# Side-chain swaps in a minibinder against a morphogenetic protein

The target is a morphogenetic protein from Gammaproteobacteria.

Target sequence: MSSNSFFRAPSEWVMTVIERLEQRLQLGKIETAYQREETEPSAPIVRYQCGECQSINHTNNDGRKIHEIELRFLVEVPIAQANFDVVALDLSSRIERELFNQRFGCVDDVEEARLISNLPRRFNPDNGVFLRVVTIKQRIFMGPIEHDWHEIIGTKANVEGIS

Starting binder sequence: MSEEELRGLQIRFRMIVAYLLYGDPTQEEAVDYIAESHPPLMALSEEEQEQLLNALSPLEQRYAYAFAEVFERARERWRAAGGKRSS

Structure prediction before any mutation:
């Protein structure tokens, strides 16, 4: 996480989530899935893919714009793996648990992550890789907080339940 | 059959199961795929089929049972196209 108190771009949030998941899963680096992925993995791996990104026509109490960002985690299990579908299910379940309601240490800069889906992708026998996709969305607050030194209301870090 | 051959057959079986469960094929698409793409499975003797079955996990054995008709139709299709059972 940046030492700044705000996100300047969606990619900063994406990297925050990825790095957290890498540390928790211990399955190696989670690379992007948008390039050619013709090489079959020798063991289960996780890749990511950015999805929809949209501005919500609504501002947070502190004046920041809200962006909702979709992130997909592709669980790739080689068909050579015995019980590949259960292996994929179990790994994707670990991912869900690591992402469920998380703010990823960015308490004042995001709403809790929402689980959208965890579904197998239609299997193409030409690929030899079984995929499950875990999809989340999260609202993030972009840019610096508007300055109001005297009567700051809506800062979530100070009091449970006020924010 | 050799251990290498058995491993290859297990992988072919898993590929078929992945397609049947998650590829959303019609029955005819499934039968054609199995018959055309997996001759080594089609050519197994009954004894070799039993050997493969016994090497599968319990879950995989349940899949073999559930899809037995599809496999049999594929074998019939393969034989009709000129395939030959191993002895």

Nothing here was measured: all structures and effects on binding are computed predictions.

## Ala18 to Ile and Tyr63 to Phe

The starting binder is the first reference, the design a mutant must beat. Its Ala18 rests against target Phe84 and Phe123, and its Tyr63 hydrogen-bonds to target Asp85. For the mutant with Ile18 and Phe63, the predicted strength of binding shrinks sharply.

No reliable bound arrangement emerges. Isoleucine may crowd the target's rings, and phenylalanine lacks the bonding hydroxyl, so either swap could be responsible.

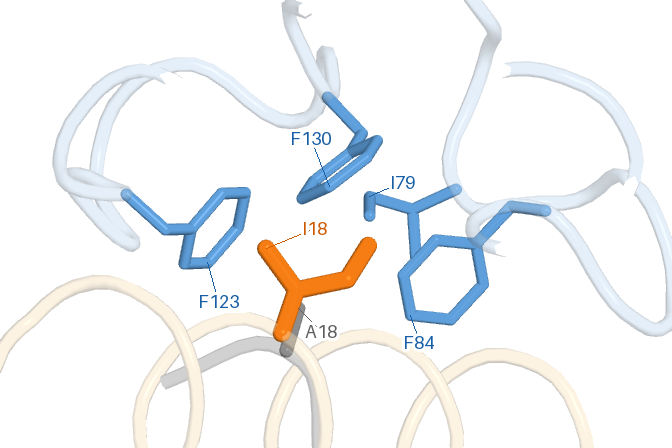
Ala18 to Ile, overlaid on the reference pose near target Phe84 and Phe123, with the old side chain gray, the new one orange and target residues blue. These views use one predicted model apiece and draw its polar contacts as dashes; the text goes by what most predictions agree on, which may be fewer bonds.

## Ala18 to Leu and Tyr22 to Asn

A helical turn from Ala18, binder Tyr22 hydrogen-bonds to target Asp85, lies against Pro120 and Phe130, and pairs its backbone with that of Phe123. Once both swaps are made, the binder is predicted to grip far more loosely than the reference.

Its placement becomes uncertain. Leucine may be too bulky beside target Phe84 and Phe123, while asparagine cannot supply tyrosine's broad surface.

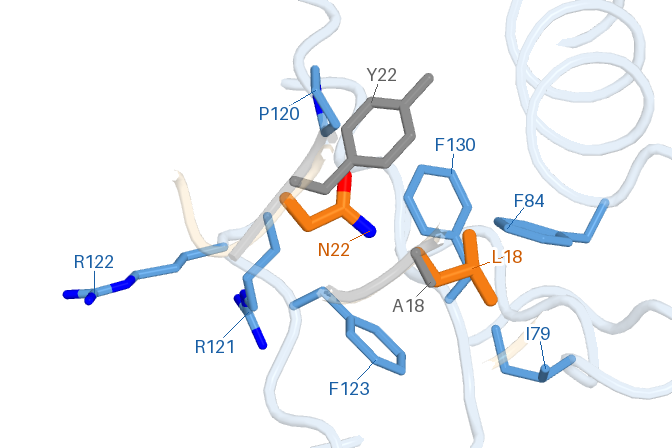
Ala18 to Leu and Tyr22 to Asn, overlaid on the reference pose near target Phe84, Pro120, Phe123 and Phe130.

## Ser57 to Pro and Glu60 to Asp

Binder Ser57, in a loop, hydrogen-bonds to target Asn83, while Glu60 grazes target Ala82 and Asn83. There is reason to expect that these swaps make binding weaker.

Neither new residue keeps a steady contact, and binder Tyr63 loses its bond to target Asp85. Removing the serine hydroxyl and stiffening the loop may unsettle this region.

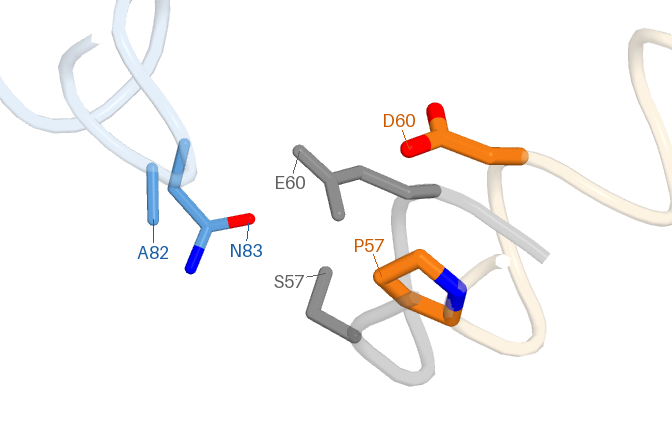
Ser57 to Pro and Glu60 to Asp beside target Ala82 and Asn83.

## Ile11 to Val and Met15 to Lys

In the binder's first helix, Ile11 touches target Ala80, and Met15 touches target Ile79, Phe123 and Pro125. For this mutant, the predicted strength of binding grows, and it becomes the reference.

Val11 still reaches target Ala80, Lys15 lies against target Phe123, and binder Arg14 gains contact with target Gln81. Lysine's hydrocarbon stem may stand in for methionine while its tip tolerates water, but neither swap can be credited alone.

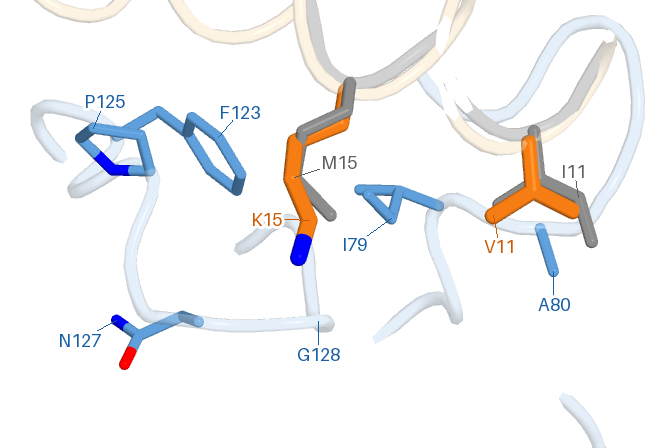
Ile11 to Val and Met15 to Lys near target Ile79, Ala80, Phe123 and Pro125.

## Leu41 to Phe and Tyr63 to Arg

Binder Leu41, in the third helix, has no lasting target contact; Tyr63, in the fifth, hydrogen-bonds to target Asp85. With both swaps made, the binder is expected to grip more tightly than the reference, and both are carried forward.

Arg63 forms a salt bridge with target Asp85, while Phe41 stays off the interface. Charge pairing is a plausible explanation, although Phe41 could contribute through the binder's own fold.

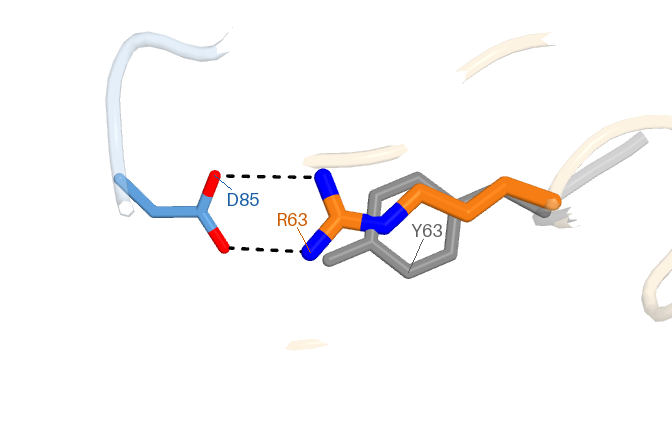
Tyr63 to Arg beside target Asp85.

## Ala18 to Ile and Arg63 to Lys

Binder Ala18 meets target Phe84 and Phe123, and Arg63 holds the new salt bridge. There is reason to expect much weaker binding from this pair of swaps.

The model finds no convincing complex. Lysine keeps the charge but has less reach than arginine, and isoleucine may again fit poorly.

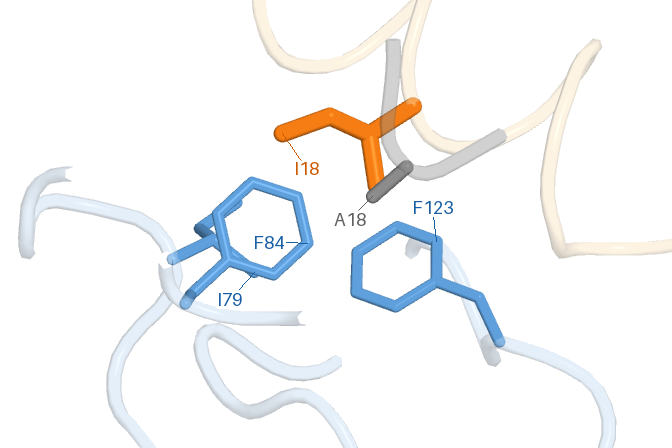
Ala18 to Ile among target Ile79, Phe84 and Phe123.

## Ser57 to Asp and Leu59 to Ile

Binder Ser57 hydrogen-bonds to target Asn83, and Leu59 brushes target Asn83 and Val86. For this mutant, the computed strength of binding falls.

Asp57 keeps the hydrogen bond and Ile59 still brushes Asn83, but binder Glu60 loses the contact it now makes with target Ala82. A small local shift may be the cause.

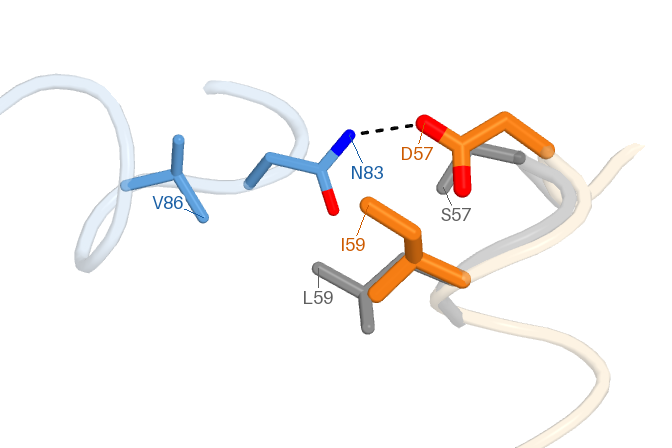
Ser57 to Asp and Leu59 to Ile near target Asn83 and Val86.

## Lys15 to Arg and Arg63 to Tyr

In the current reference, Lys15 lies against target Ile79 and Phe123, and Arg63 pairs with target Asp85. Once both are swapped, the modelled grip is looser.

Arg15 trades the Phe123 contact for hydrogen bonds to the target backbone at Pro125 and Asn127. Tyr63 touches and hydrogen-bonds to Asp85. These bonds apparently do not repay the lost packing and salt bridge.

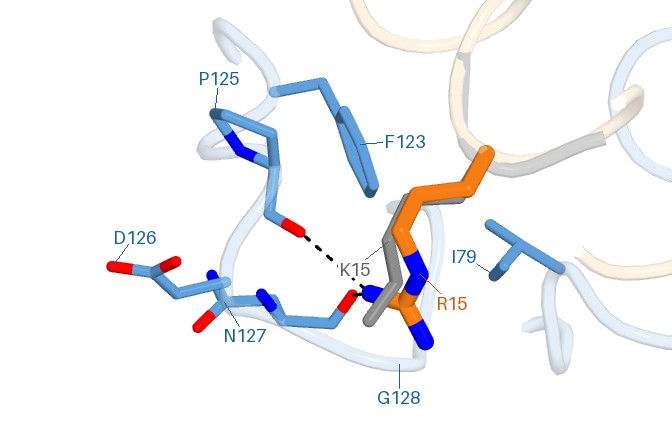
Lys15 to Arg near target Ile79, Phe123, Pro125 and Asn127.

## Arg14 to Trp and Tyr19 to Trp

Binder Arg14 runs along target Ile79 through Ala82 and Phe84, hydrogen-bonding to the Ala80 backbone. Binder Tyr19 rests on target Phe123 and Pro125. There is reason to expect that two tryptophans make binding much weaker.

Both keep their packing partners, but position 14 loses its hydrogen bond and binder Glu60 leaves target Ala82. Binder Arg7 bonds to Ala80 instead. The larger rings may fit the same neighbors less well.

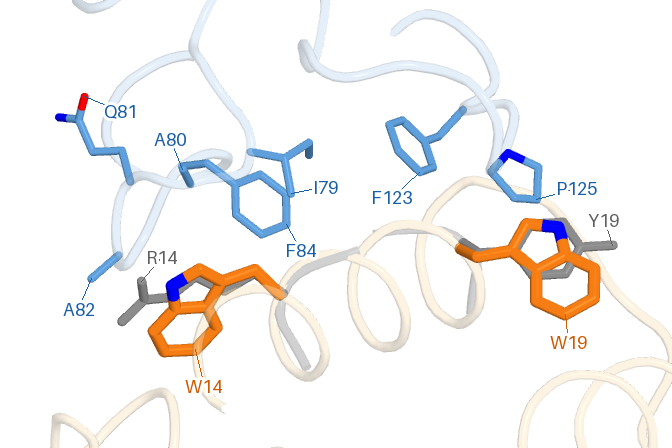
Arg14 to Trp and Tyr19 to Trp near target Ala80, Phe84, Phe123 and Pro125.

## Val11 to Ile and Glu60 to Tyr

Binder Val11 touches target Ala80, and Glu60 touches target Ala82. For this mutant, the predicted strength of binding drops steeply.

Ile11 keeps its contact, but Tyr60 finds no steady partner. The binder also loses its Lys15 contact with target Phe123, its Ser57 hydrogen bond and its Arg63 salt bridge, suggesting a wider shift, perhaps to accommodate the ring.

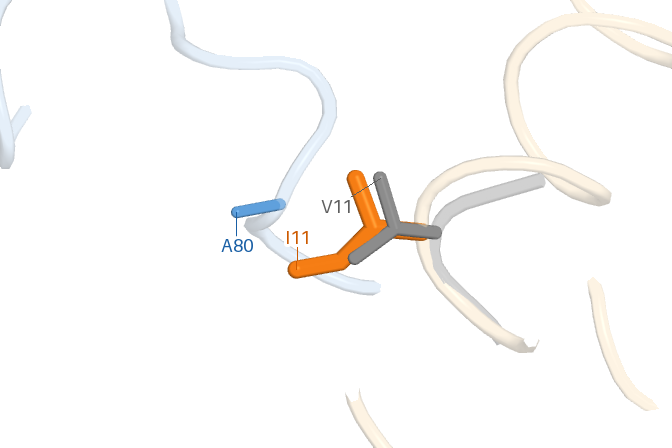
Val11 to Ile beside target Ala80.

## Arg14 to Lys and Asp24 to Phe

Binder Arg14 bonds to the backbone of target Ala80, while Asp24, in a loop, skims target Arg122. After these swaps, the binder is predicted to hold far more loosely than the reference.

It cannot be placed with confidence. Lysine may not reproduce arginine's bonding geometry, though the new hydrophobic ring could also be at fault.

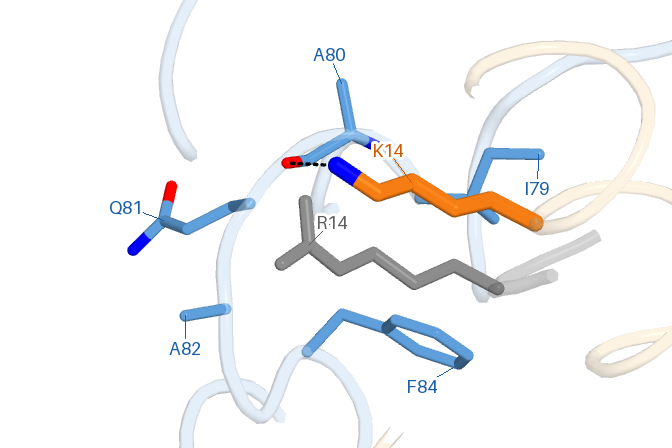
Arg14 to Lys beside target Ile79 through Ala82 and Phe84.

## Leu21 to Pro and Arg63 to Gln

Binder Leu21 only grazes target Asp85, the salt-bridge partner of Arg63. These swaps give reason to expect far weaker binding.

No dependable complex is found. Proline may distort the first helix, and neutral glutamine cannot form a salt bridge.

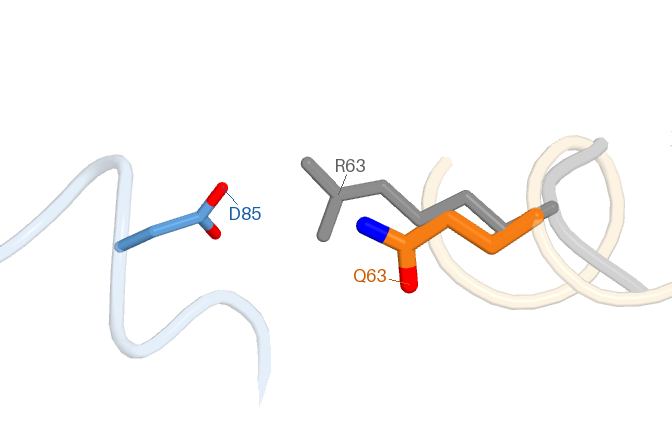
Arg63 to Gln, overlaid on the reference pose beside target Asp85.

## Ala18 to Ile and Gly23 to Tyr

Binder Ala18 sits against target Phe84 and Phe123, while Gly23 lightly touches target Arg122 and Phe123. For this mutant, the modelled strength of binding shrinks greatly.

The bound arrangement is unresolved. Both swaps add bulk where the binder may approach the target too closely to allow it.

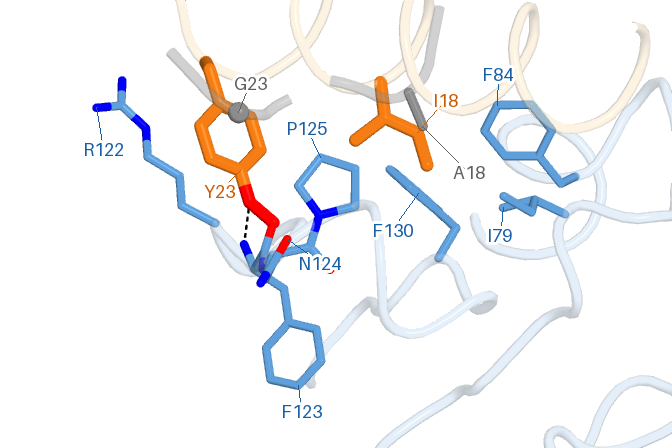
Ala18 to Ile and Gly23 to Tyr near target Phe84, Arg122 and Phe123.

## Leu21 to Glu and Glu60 to Arg

Binder Leu21 borders target Asp85, and Glu60 rests on target Ala82. Once both are replaced, the expected grip is much looser than that of the reference.

Arg60 forms a salt bridge with Asp85, but binder Arg63 loses its own, and Ser57 loses its bond to target Asn83. Glu21 also brings negative charge close to Asp85. Repulsion and competition for the aspartate probably outweigh the new pairing.

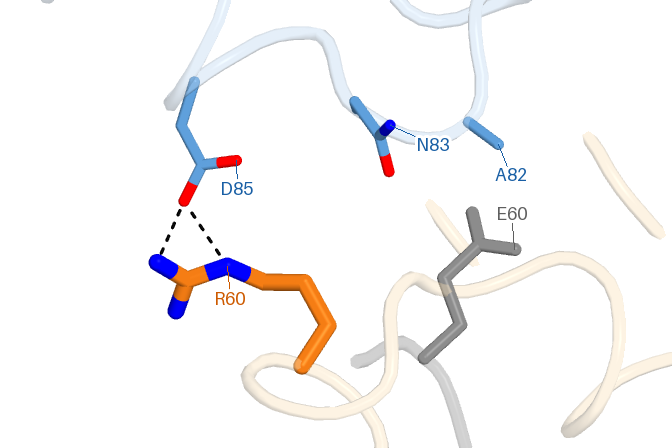
Glu60 to Arg near target Ala82, Asn83 and Asp85.

## Tyr33 to Asn and Ser57 to Gln

Binder Tyr33, in the second helix, leans on target Pro125, and Ser57 bonds to target Asn83. There is reason to expect that these swaps weaken binding.

Asn33 scarcely reaches Pro125, and Gln57 skims target Ala82 and Asn83 without a hydrogen bond. Either loss could explain the decline.

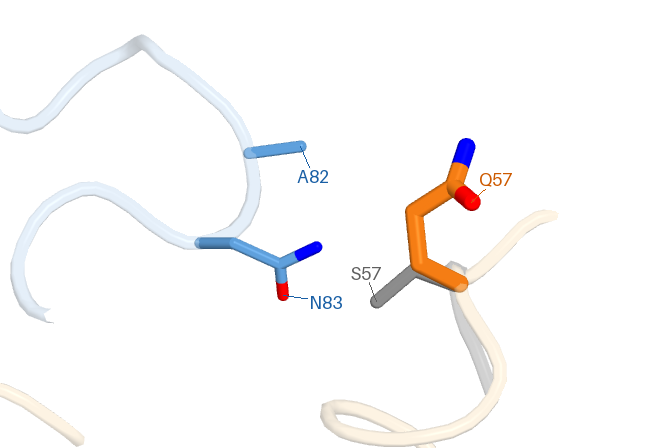
Ser57 to Gln beside target Ala82 and Asn83.

## Ala18 to Ser and Arg63 to His

Binder Ala18 contacts target Phe84 and Phe123, and Arg63 pairs with target Asp85. For this mutant, the computed strength of binding falls a long way.

No trustworthy placement results. Serine is small but puts a hydroxyl in nonpolar surroundings, and histidine is shorter than arginine and mostly neutral; either may be costly.

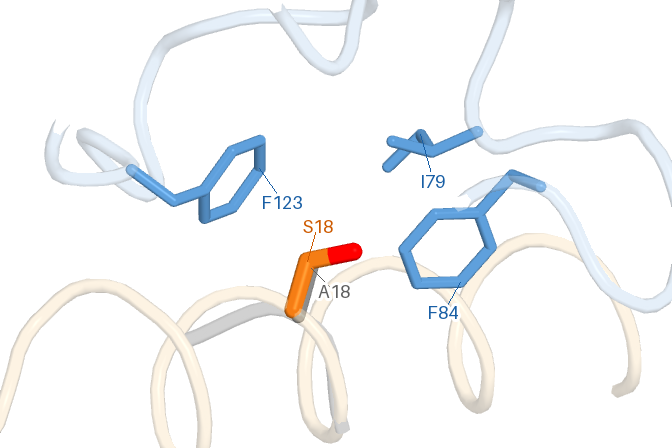
Ala18 to Ser, overlaid on the reference pose among target Ile79, Phe84 and Phe123.

## Leu21 to Ile and Arg63 to Leu

Binder Leu21 brushes target Asp85, whose charge Arg63 balances. With both swapped, the binder is predicted to grip far more loosely than the reference.

Its position is again uncertain. Leucine offers the aspartate no polar partner, and the branched Ile21 may suit the helix less well.

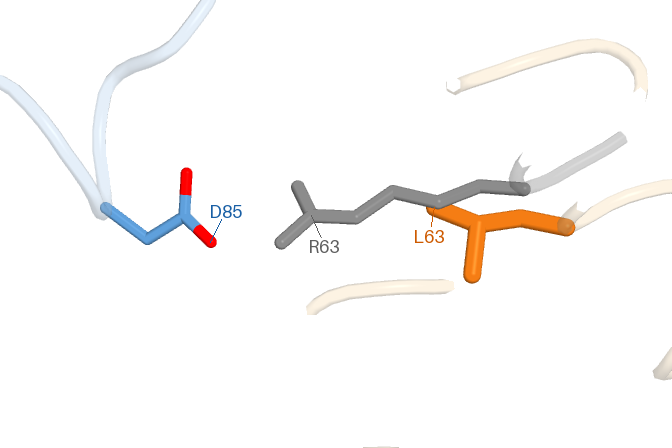
Arg63 to Leu beside target Asp85.

## What the target wants from a binder

The best design carries Ile11 to Val, Met15 to Lys, Leu41 to Phe and Tyr63 to Arg, and its predicted binding is far stronger than at the start.

Final binder sequence: MSEEELRGLQVRFRKIVAYLLYGDPTQEEAVDYIAESHPPFMALSEEEQEQLLNALSPLEQRRAYAFAEVFERARERWRAAGGKRSS

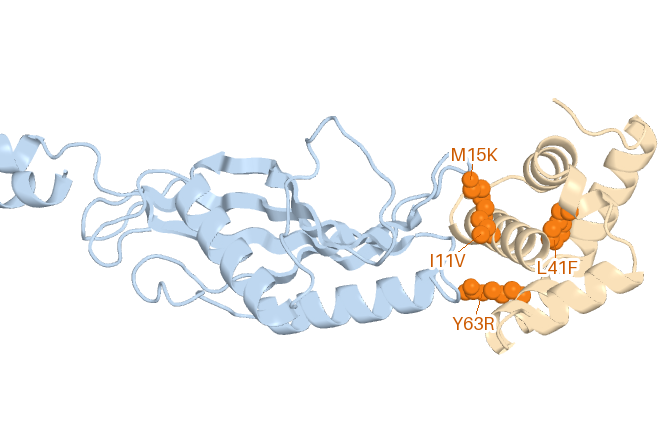
The final complex, with the target pale blue, the binder pale orange and side chains changed from the start as orange spheres.

The predictions favor a first helix that fits closely against target Ile79 through Asp85 and the stretch around Phe123. On the binder, that means a compact nonpolar Val11, Arg14 for packing and backbone bonding, a long flexible Lys15, a tiny nonpolar Ala18, and aromatic Tyr19 and Tyr22, supported by Tyr33. They also favor Ser57 bonded to target Asn83, Glu60 against target Ala82, and positively charged Arg63 paired with target Asp85.

They disfavor bulk or polarity at binder position 18, proline in the first helix, negative charge near target Asp85, and swaps at position 60 that disturb neighboring bonds. Because every mutant combines two swaps, these preferences for single positions remain inferences.